Side-chain replacements in a minibinder against an AMP-binding enzyme

The target is an AMP-binding enzyme from Staphylococcus pettenkoferi, possibly a single domain of it.

Target sequence: MIGGRNVYPSEIEAQALTHPDISEVLVIGETHAQFGQVAVMLYVGERTLTYREFRHFMEDRCARYQIPSKLLRVAEMEYTASGKIARKRMALAYEEGRLKR

Starting binder sequence: NLLDLTREELNAVFEREYERIYRLMESVAARANERNRRAILRLWNRLREAFADVVAAYLNDDDDDGEFRQDLIEFYDVAREAEEFLRRVEEEQ

The two are predicted to dock like this:
Amino acid sequence: MIGGRNVYPSEIEAQALTHPDISEVLVIGETHAQFGQVAVMLYVGERTLTYREFRHFMEDRCARYQIPSKLLRVAEMEYTASGKIARKRMALAYEEGRLKR
Amino acid sequence: NLLDLTREELNAVFEREYERIYRLMESVAARANERNRRAILRLWNRLREAFADVVAAYLNDDDDDGEFRQDLIEFYDVAREAEEFLRRVEEEQ
């Protein structure tokens, strides 16, 4: 509880969306045996970003521990009937290796 | 020697050290005065940033372990500094 370890996906998503080459973004959690929950950023954009350039972009916008540890460019997001990104479906597809790239 | 270990061995050592230092910080902070609590918070923030750097390097390192190992060295330097400070605070109490 000292210092907190919370990462708020919507805050990070909003910051990442300010990047000129990102048009849609979704931050999900992935369970990793050694690291616990790891933040993965799924994004739609004009090009594949290197992790280094994304990290440099984000360092002025949030604390380094809040920056997602993995990026994955996807062809498109899935949406719910209400018009929001289908977070659960996207996370499941990611976990099962079914995301369209 | 950390430079001689495999990535998996380094990760296991790294994970144990992070959890150990975190527990020490919680224990010491519970009894610390306000000045020392603020110092512990600063060390915690540095440690979790160093931890995040190692995680990112491990997950994004392709053919070159150089960045991962450098980030790991920096993590251990921060962890060592943190542990030395925490033990001094503990002795004061």

Every structure and every effect on binding described here comes from computation, not from experiment.

Trial 1. With Arg48Lys applied in the binder's second helix, predicted binding is maintained. Neither version settles into a reliable pose on the target, so there are no contacts to compare. The starting design remains the running best.

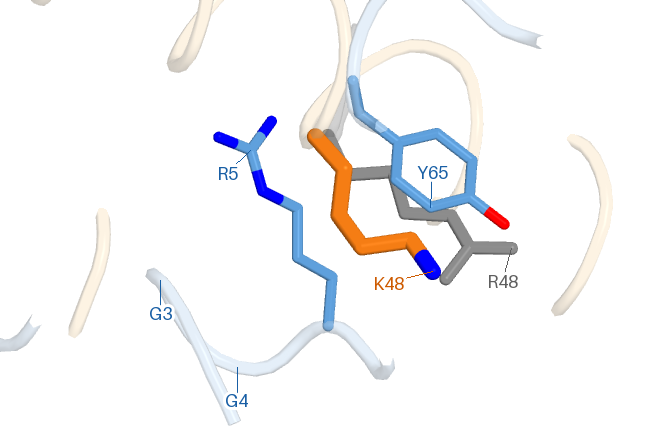
Arg48Lys near target Gly3, Gly4, Arg5 and Tyr65, with the old side chain gray, the new one orange and target residues blue. Only one of the repeated predictions is pictured each time, with dashes for its possible hydrogen bonds; the text counts only contacts that most of the models share.

Trial 2 evaluates Ala56Ser, also in the second helix, and the result is predicted to bind about as tightly as the running best. Placement on the target stays uncertain with or without the added hydroxyl. Ala56 stays.

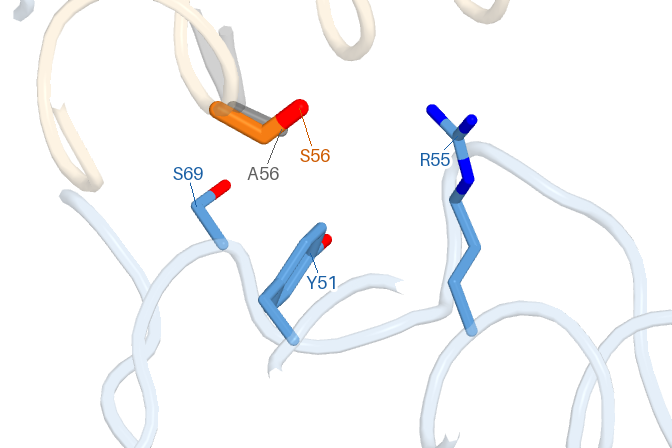
Ala56Ser with target Tyr51, Arg55 and Ser69.

Trial 3. Glu19Arg, in the first helix, registers as a predicted affinity gain. The binder now takes a defined pose, yet Arg19 makes no lasting contact with the target. The charge reversal may act on the binder's own helices or on its overall electrostatics, but the contacts do not say. Arg19 is carried forward.

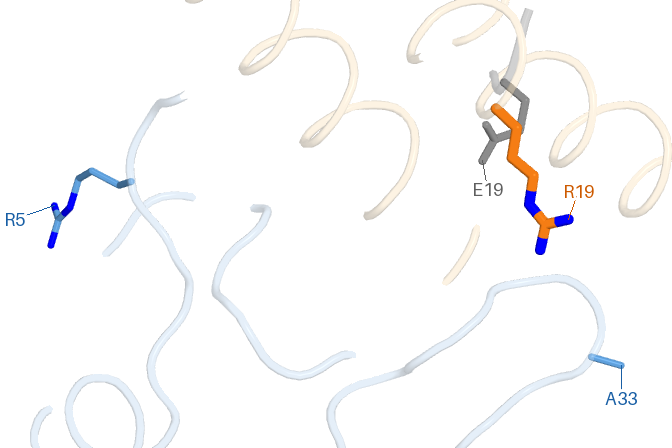
Glu19Arg with target Arg5 and Ala33.

Trial 4. The Arg48Leu variant is predicted to bind less tightly than the running best. Arg48 hydrogen-bonds to the backbone of target Arg5 and to target Tyr65, and also lies against that tyrosine. Leucine rests on target Gly3 and Arg5 instead. Binder Asn45 gains a hydrogen bond to Arg5, but binder Tyr22, Met25 and Glu26 lose their hold on target Met1 and Ile2. A short, branched hydrocarbon seems unable to reach Tyr65 while keeping the first helix seated. Arg48 stays.

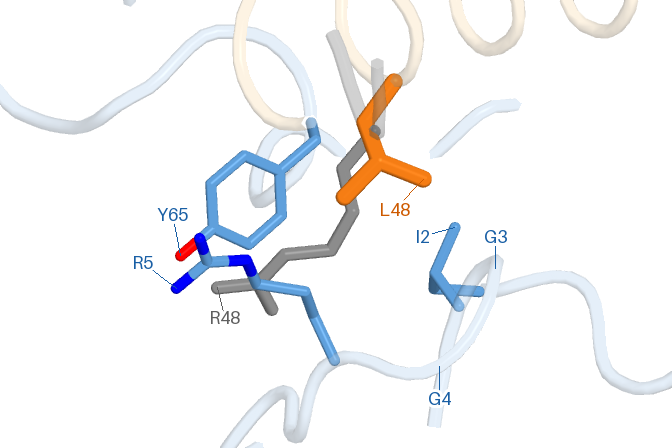
Arg48Leu with target Ile2, Gly3, Gly4, Arg5 and Tyr65.

Trial 5. In terms of predicted binding, Phe51Trp in the second helix is a step backward. Binder Phe51 only grazes target Phe35, and with tryptophan the pose becomes uncertain. So small a contact hardly explains the loss; the larger ring may disturb the binder's own packing. Phe51 stays.

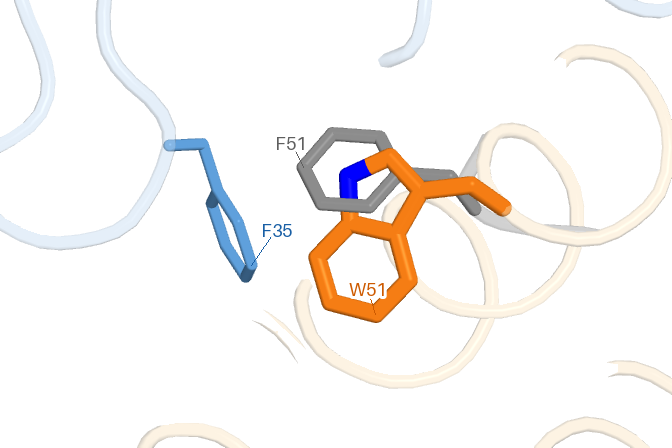
Phe51Trp with target Phe35.

Trial 6. With Val55Asp applied, one turn further along, predicted binding is greatly reduced. Binder Val55 sits against Phe35, on a strand of the target, whereas the aspartate variant finds no dependable pose. Burying a carboxylate against an aromatic face costs it water without supplying a polar partner, which is the likely problem. Val55 stays.

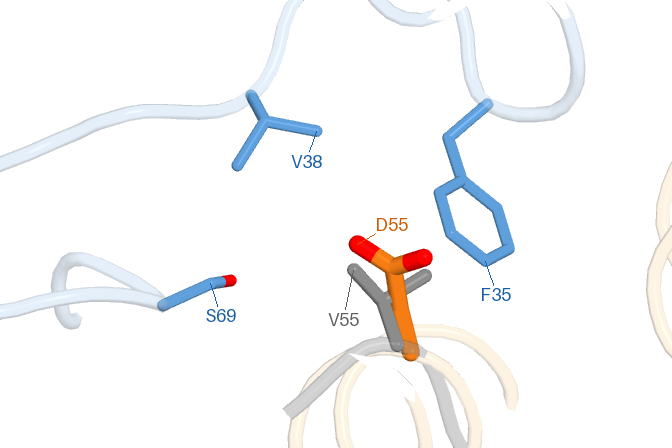
Val55Asp with target Phe35, Val38 and Ser69, the variant laid onto the earlier design's pose.

Trial 7 evaluates Tyr22Trp in the first helix, and the result is predicted to be a much looser binder than the running best. Tyr22 rests on Ile2 in the loop that begins the target chain. With tryptophan, the binder no longer docks in a defined way. The site probably accommodates a single ring better than a fused pair. Tyr22 stays.

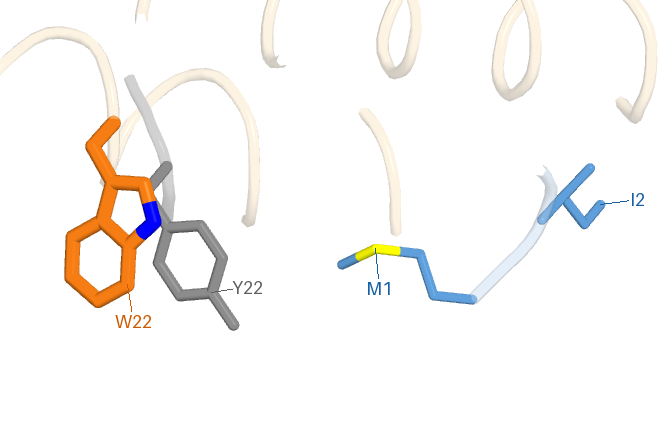
Tyr22Trp with target Met1 and Ile2.

Trial 8. Glu49Asp, in the second helix, registers as a predicted affinity gain. Glu49 lies against the target's helical residues Arg64 and Tyr65 and forms a salt bridge with Arg64. Aspartate gives up the packing on Tyr65, keeps both interactions with Arg64, and adds hydrogen bonds to the backbone of both residues. One methylene fewer appears to place the carboxylate where it can meet backbone and positive charge together. Elsewhere, binder Glu26 settles onto target Met1, and binder Asn11 leaves target Phe35. Asp49 is carried forward.

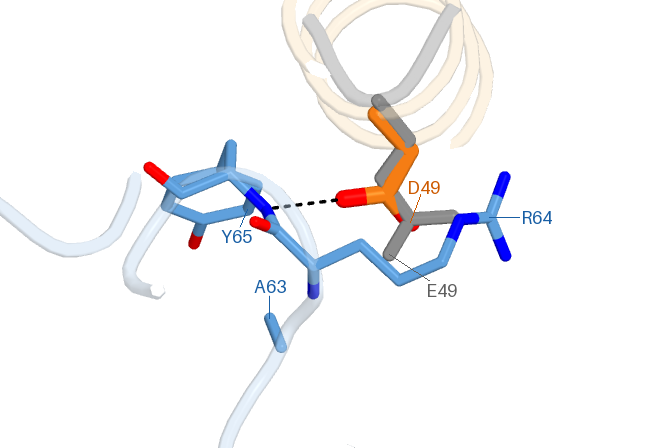
Glu49Asp with target Ala63, Arg64 and Tyr65.

Trial 9. The Trp44Phe variant, altered in the second helix, is predicted to bind less tightly than the running best. Both rings contact target Ile2, but the surroundings shift. Binder Arg48 loses its hydrogen bond to the target Arg5 backbone, and binder Glu26 leaves target Met1. Binder Asn11 trades packing on target Gln34 for a hydrogen bond to it and contact with Phe35, while binder Ala56 meets target Ser69. The larger indole may keep the binder aligned along the target's opening loop. Trp44 stays.

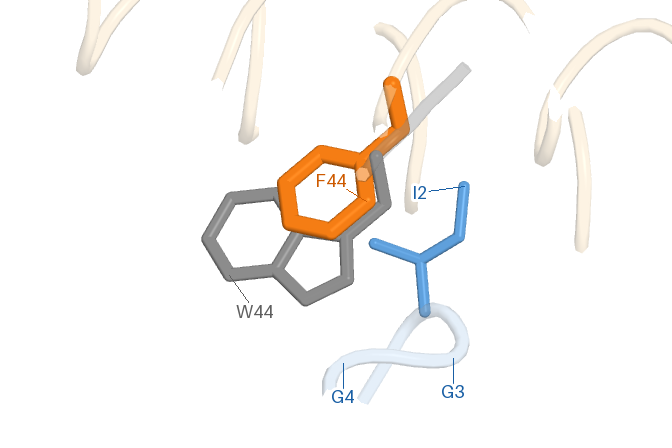
Trp44Phe with target Ile2, Gly3 and Gly4.

Trial 10. In terms of predicted binding, Asn45Tyr at the next position is a large step backward. Asn45 fits against target Tyr65, while the new tyrosine loses that contact and only brushes target Gly3 and Arg5. The same shifts seen with Trp44Phe recur elsewhere. The ring is probably too bulky for this spot, and losing Tyr65 on top of those shifts may account for the steeper drop. Asn45 stays.

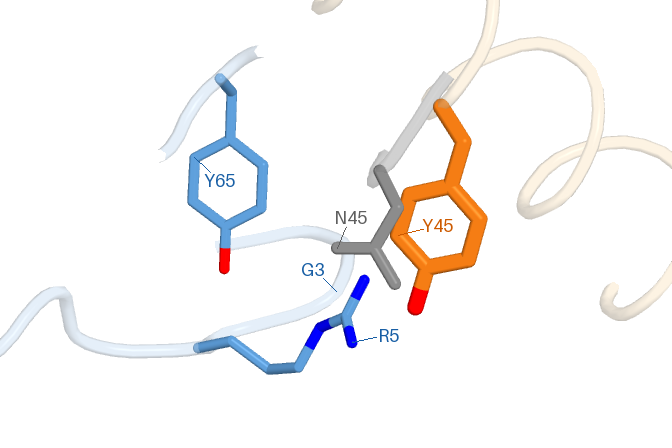
Asn45Tyr with target Gly3, Arg5 and Tyr65.

Trial 11. With Asn11Gly applied in the first helix, predicted binding is enhanced. Asn11 presses on Gln34 in a target loop, whereas glycine makes only glancing contact with Gln34 and Phe35. Binder Glu15 now lies against Phe35, and binder Tyr58 hydrogen-bonds to Gln34. Glycine usually costs a helix some stability, but removing the side chain seems to let both helices fit more closely around these target residues. Gly11 is carried forward.

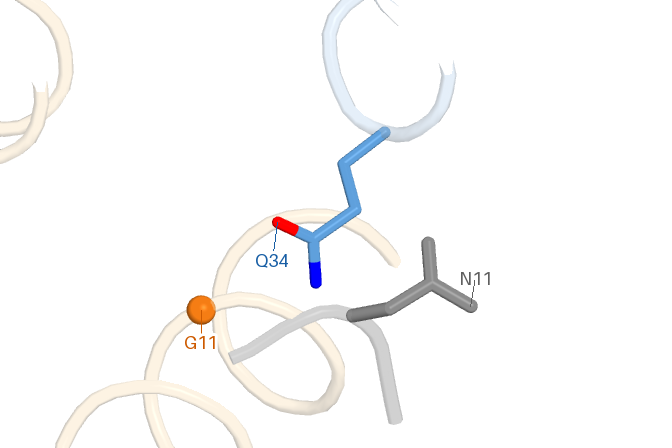
Asn11Gly with target Gln34, the old binder laid onto the new pose.

Trial 12 evaluates Arg48Lys again, now in a binder with a defined pose, and the result is predicted to bind about as tightly as the running best. Lysine keeps the packing on target Tyr65 but drops arginine's hydrogen bonds to Tyr65 and the Arg5 backbone. Taken with the leucine result, this suggests that a long, positively charged side chain reaching Tyr65 matters more than those bonds. Arg48 stays.

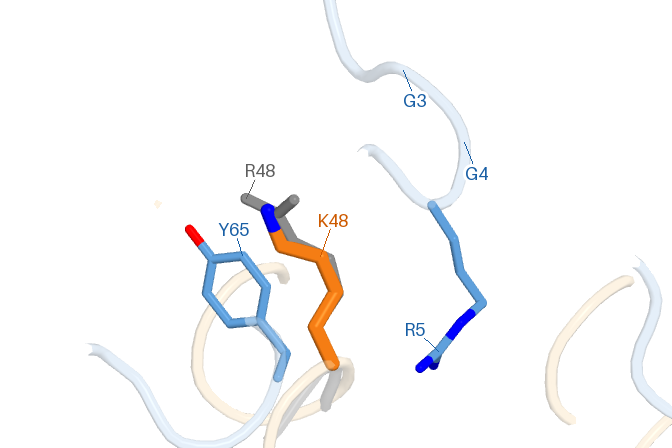
Arg48Lys with target Gly3, Gly4, Arg5 and Tyr65.

Trial 13. Asp63Tyr, in the loop after the second helix, registers as a predicted affinity gain. Asp63 has no persistent partner on the target, while tyrosine lies against Tyr51 and Arg52 on a target helix. An aromatic ring suits both another ring and the flat face of an arginine, and it seems to draw its neighbours in too. Binder Ala56 reaches target Arg55, and binder Asp62 gains packing on Tyr51 and a hydrogen bond from its own backbone to Arg52. Tyr63 is carried forward.

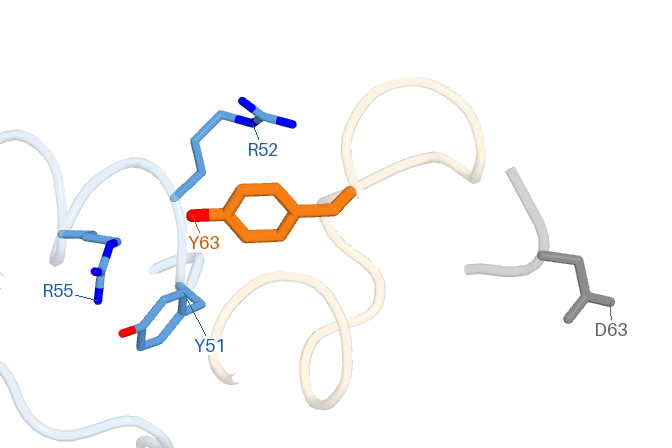
Asp63Tyr with target Tyr51, Arg52 and Arg55, the old binder laid onto the new pose.

Trial 14. The Asp62Trp variant, altered in the same loop, is predicted to bind less tightly than the running best. Asp62 hydrogen-bonds to the backbone of target Tyr51 and Arg52, and its own backbone bonds to Arg52. Tryptophan still touches both residues but makes none of these bonds. Binder Tyr63 also slips off Tyr51, and binder Ala56 off target Arg55. Bulk appears to be a poor substitute for a carboxylate that can accept hydrogen bonds from the target's main chain. Asp62 stays.

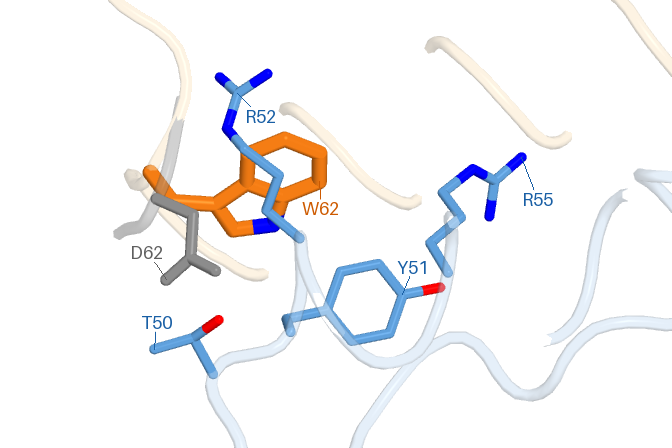
Asp62Trp with target Thr50, Tyr51, Arg52 and Arg55.

Trial 15. In terms of predicted binding, Asp62Glu is neither a gain nor a loss. Glutamate preserves aspartate's hydrogen bonds and packing, and adds contact with target Thr50 and a salt bridge to target Arg52. Binder Ala56 again leaves target Arg55, so that loss alone is unlikely to explain the tryptophan result. The hydrogen bonds shared by the two acids look like the important feature. Asp62 stays.

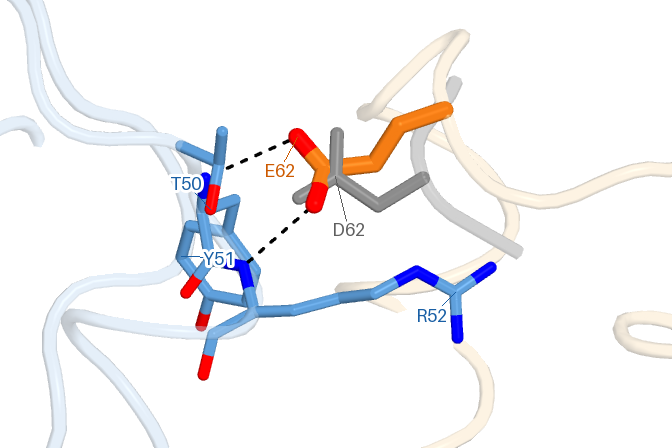
Asp62Glu with target Thr50, Tyr51 and Arg52.

Trial 16. With Leu41Ile applied in the second helix, predicted binding is maintained. Leu41 rests on target Gly4, while isoleucine only skims Gly4 and Ile2. Close packing at this edge of the interface seems to contribute little. Leu41 stays.

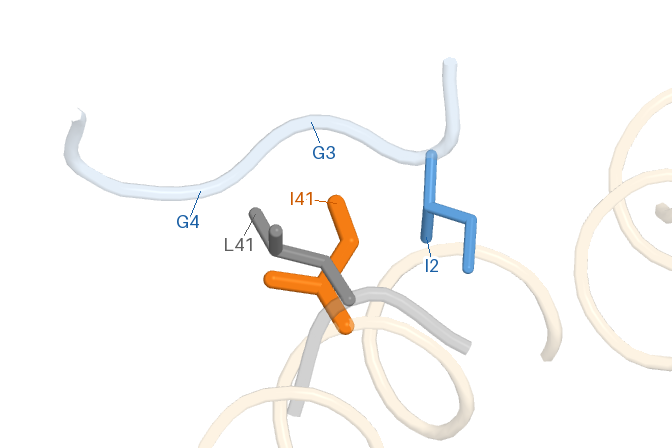
Leu41Ile with target Ile2, Gly3 and Gly4.

The overall best is the design from trial 13, carrying Asn11Gly, Glu19Arg, Glu49Asp and Asp63Tyr. It is predicted to bind far better than the starting design, and its modelled interface is well defined.

Final binder sequence: NLLDLTREELGAVFEREYRRIYRLMESVAARANERNRRAILRLWNRLRDAFADVVAAYLNDDYDDGEFRQDLIEFYDVAREAEEFLRRVEEEQ

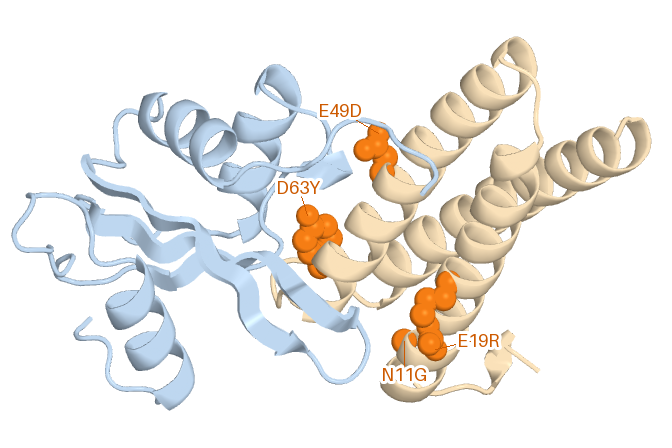
The whole final complex, with the target pale blue, the binder pale orange and the side chains that differ from the start as orange spheres.

Against this target, the predictions favor nonpolar cover for Ile2 and Phe35. Target Ile2 is met by binder Tyr22, Met25 and Trp44, with tyrosine preferred to tryptophan at 22 and tryptophan to phenylalanine at 44. Target Phe35 is surrounded by binder Phe14, Glu15, Val55, Tyr58 and Leu59. Nearby, glycine at binder position 11 appears to leave room for target Gln34.

Around target Arg64 and Tyr65, the predictions favor a compact residue at binder position 45, a long basic one at 48, and aspartate at 49 to reach the target's backbone. At target Tyr51 and Arg52, they favor either acid at binder position 62 and tyrosine at 63. Binder Asp53 and Glu67, untested here, supply salt bridges to the target's arginines, and arginine is favored over glutamate at 19 despite making no steady contact.

The predictions disfavor aspartate at binder position 55, leucine at 48, and bulkier rings at 22, 45, 51 and 62. An added ring helps only at 63, where the original side chain has no steady partner and the target offers a surface to lie on.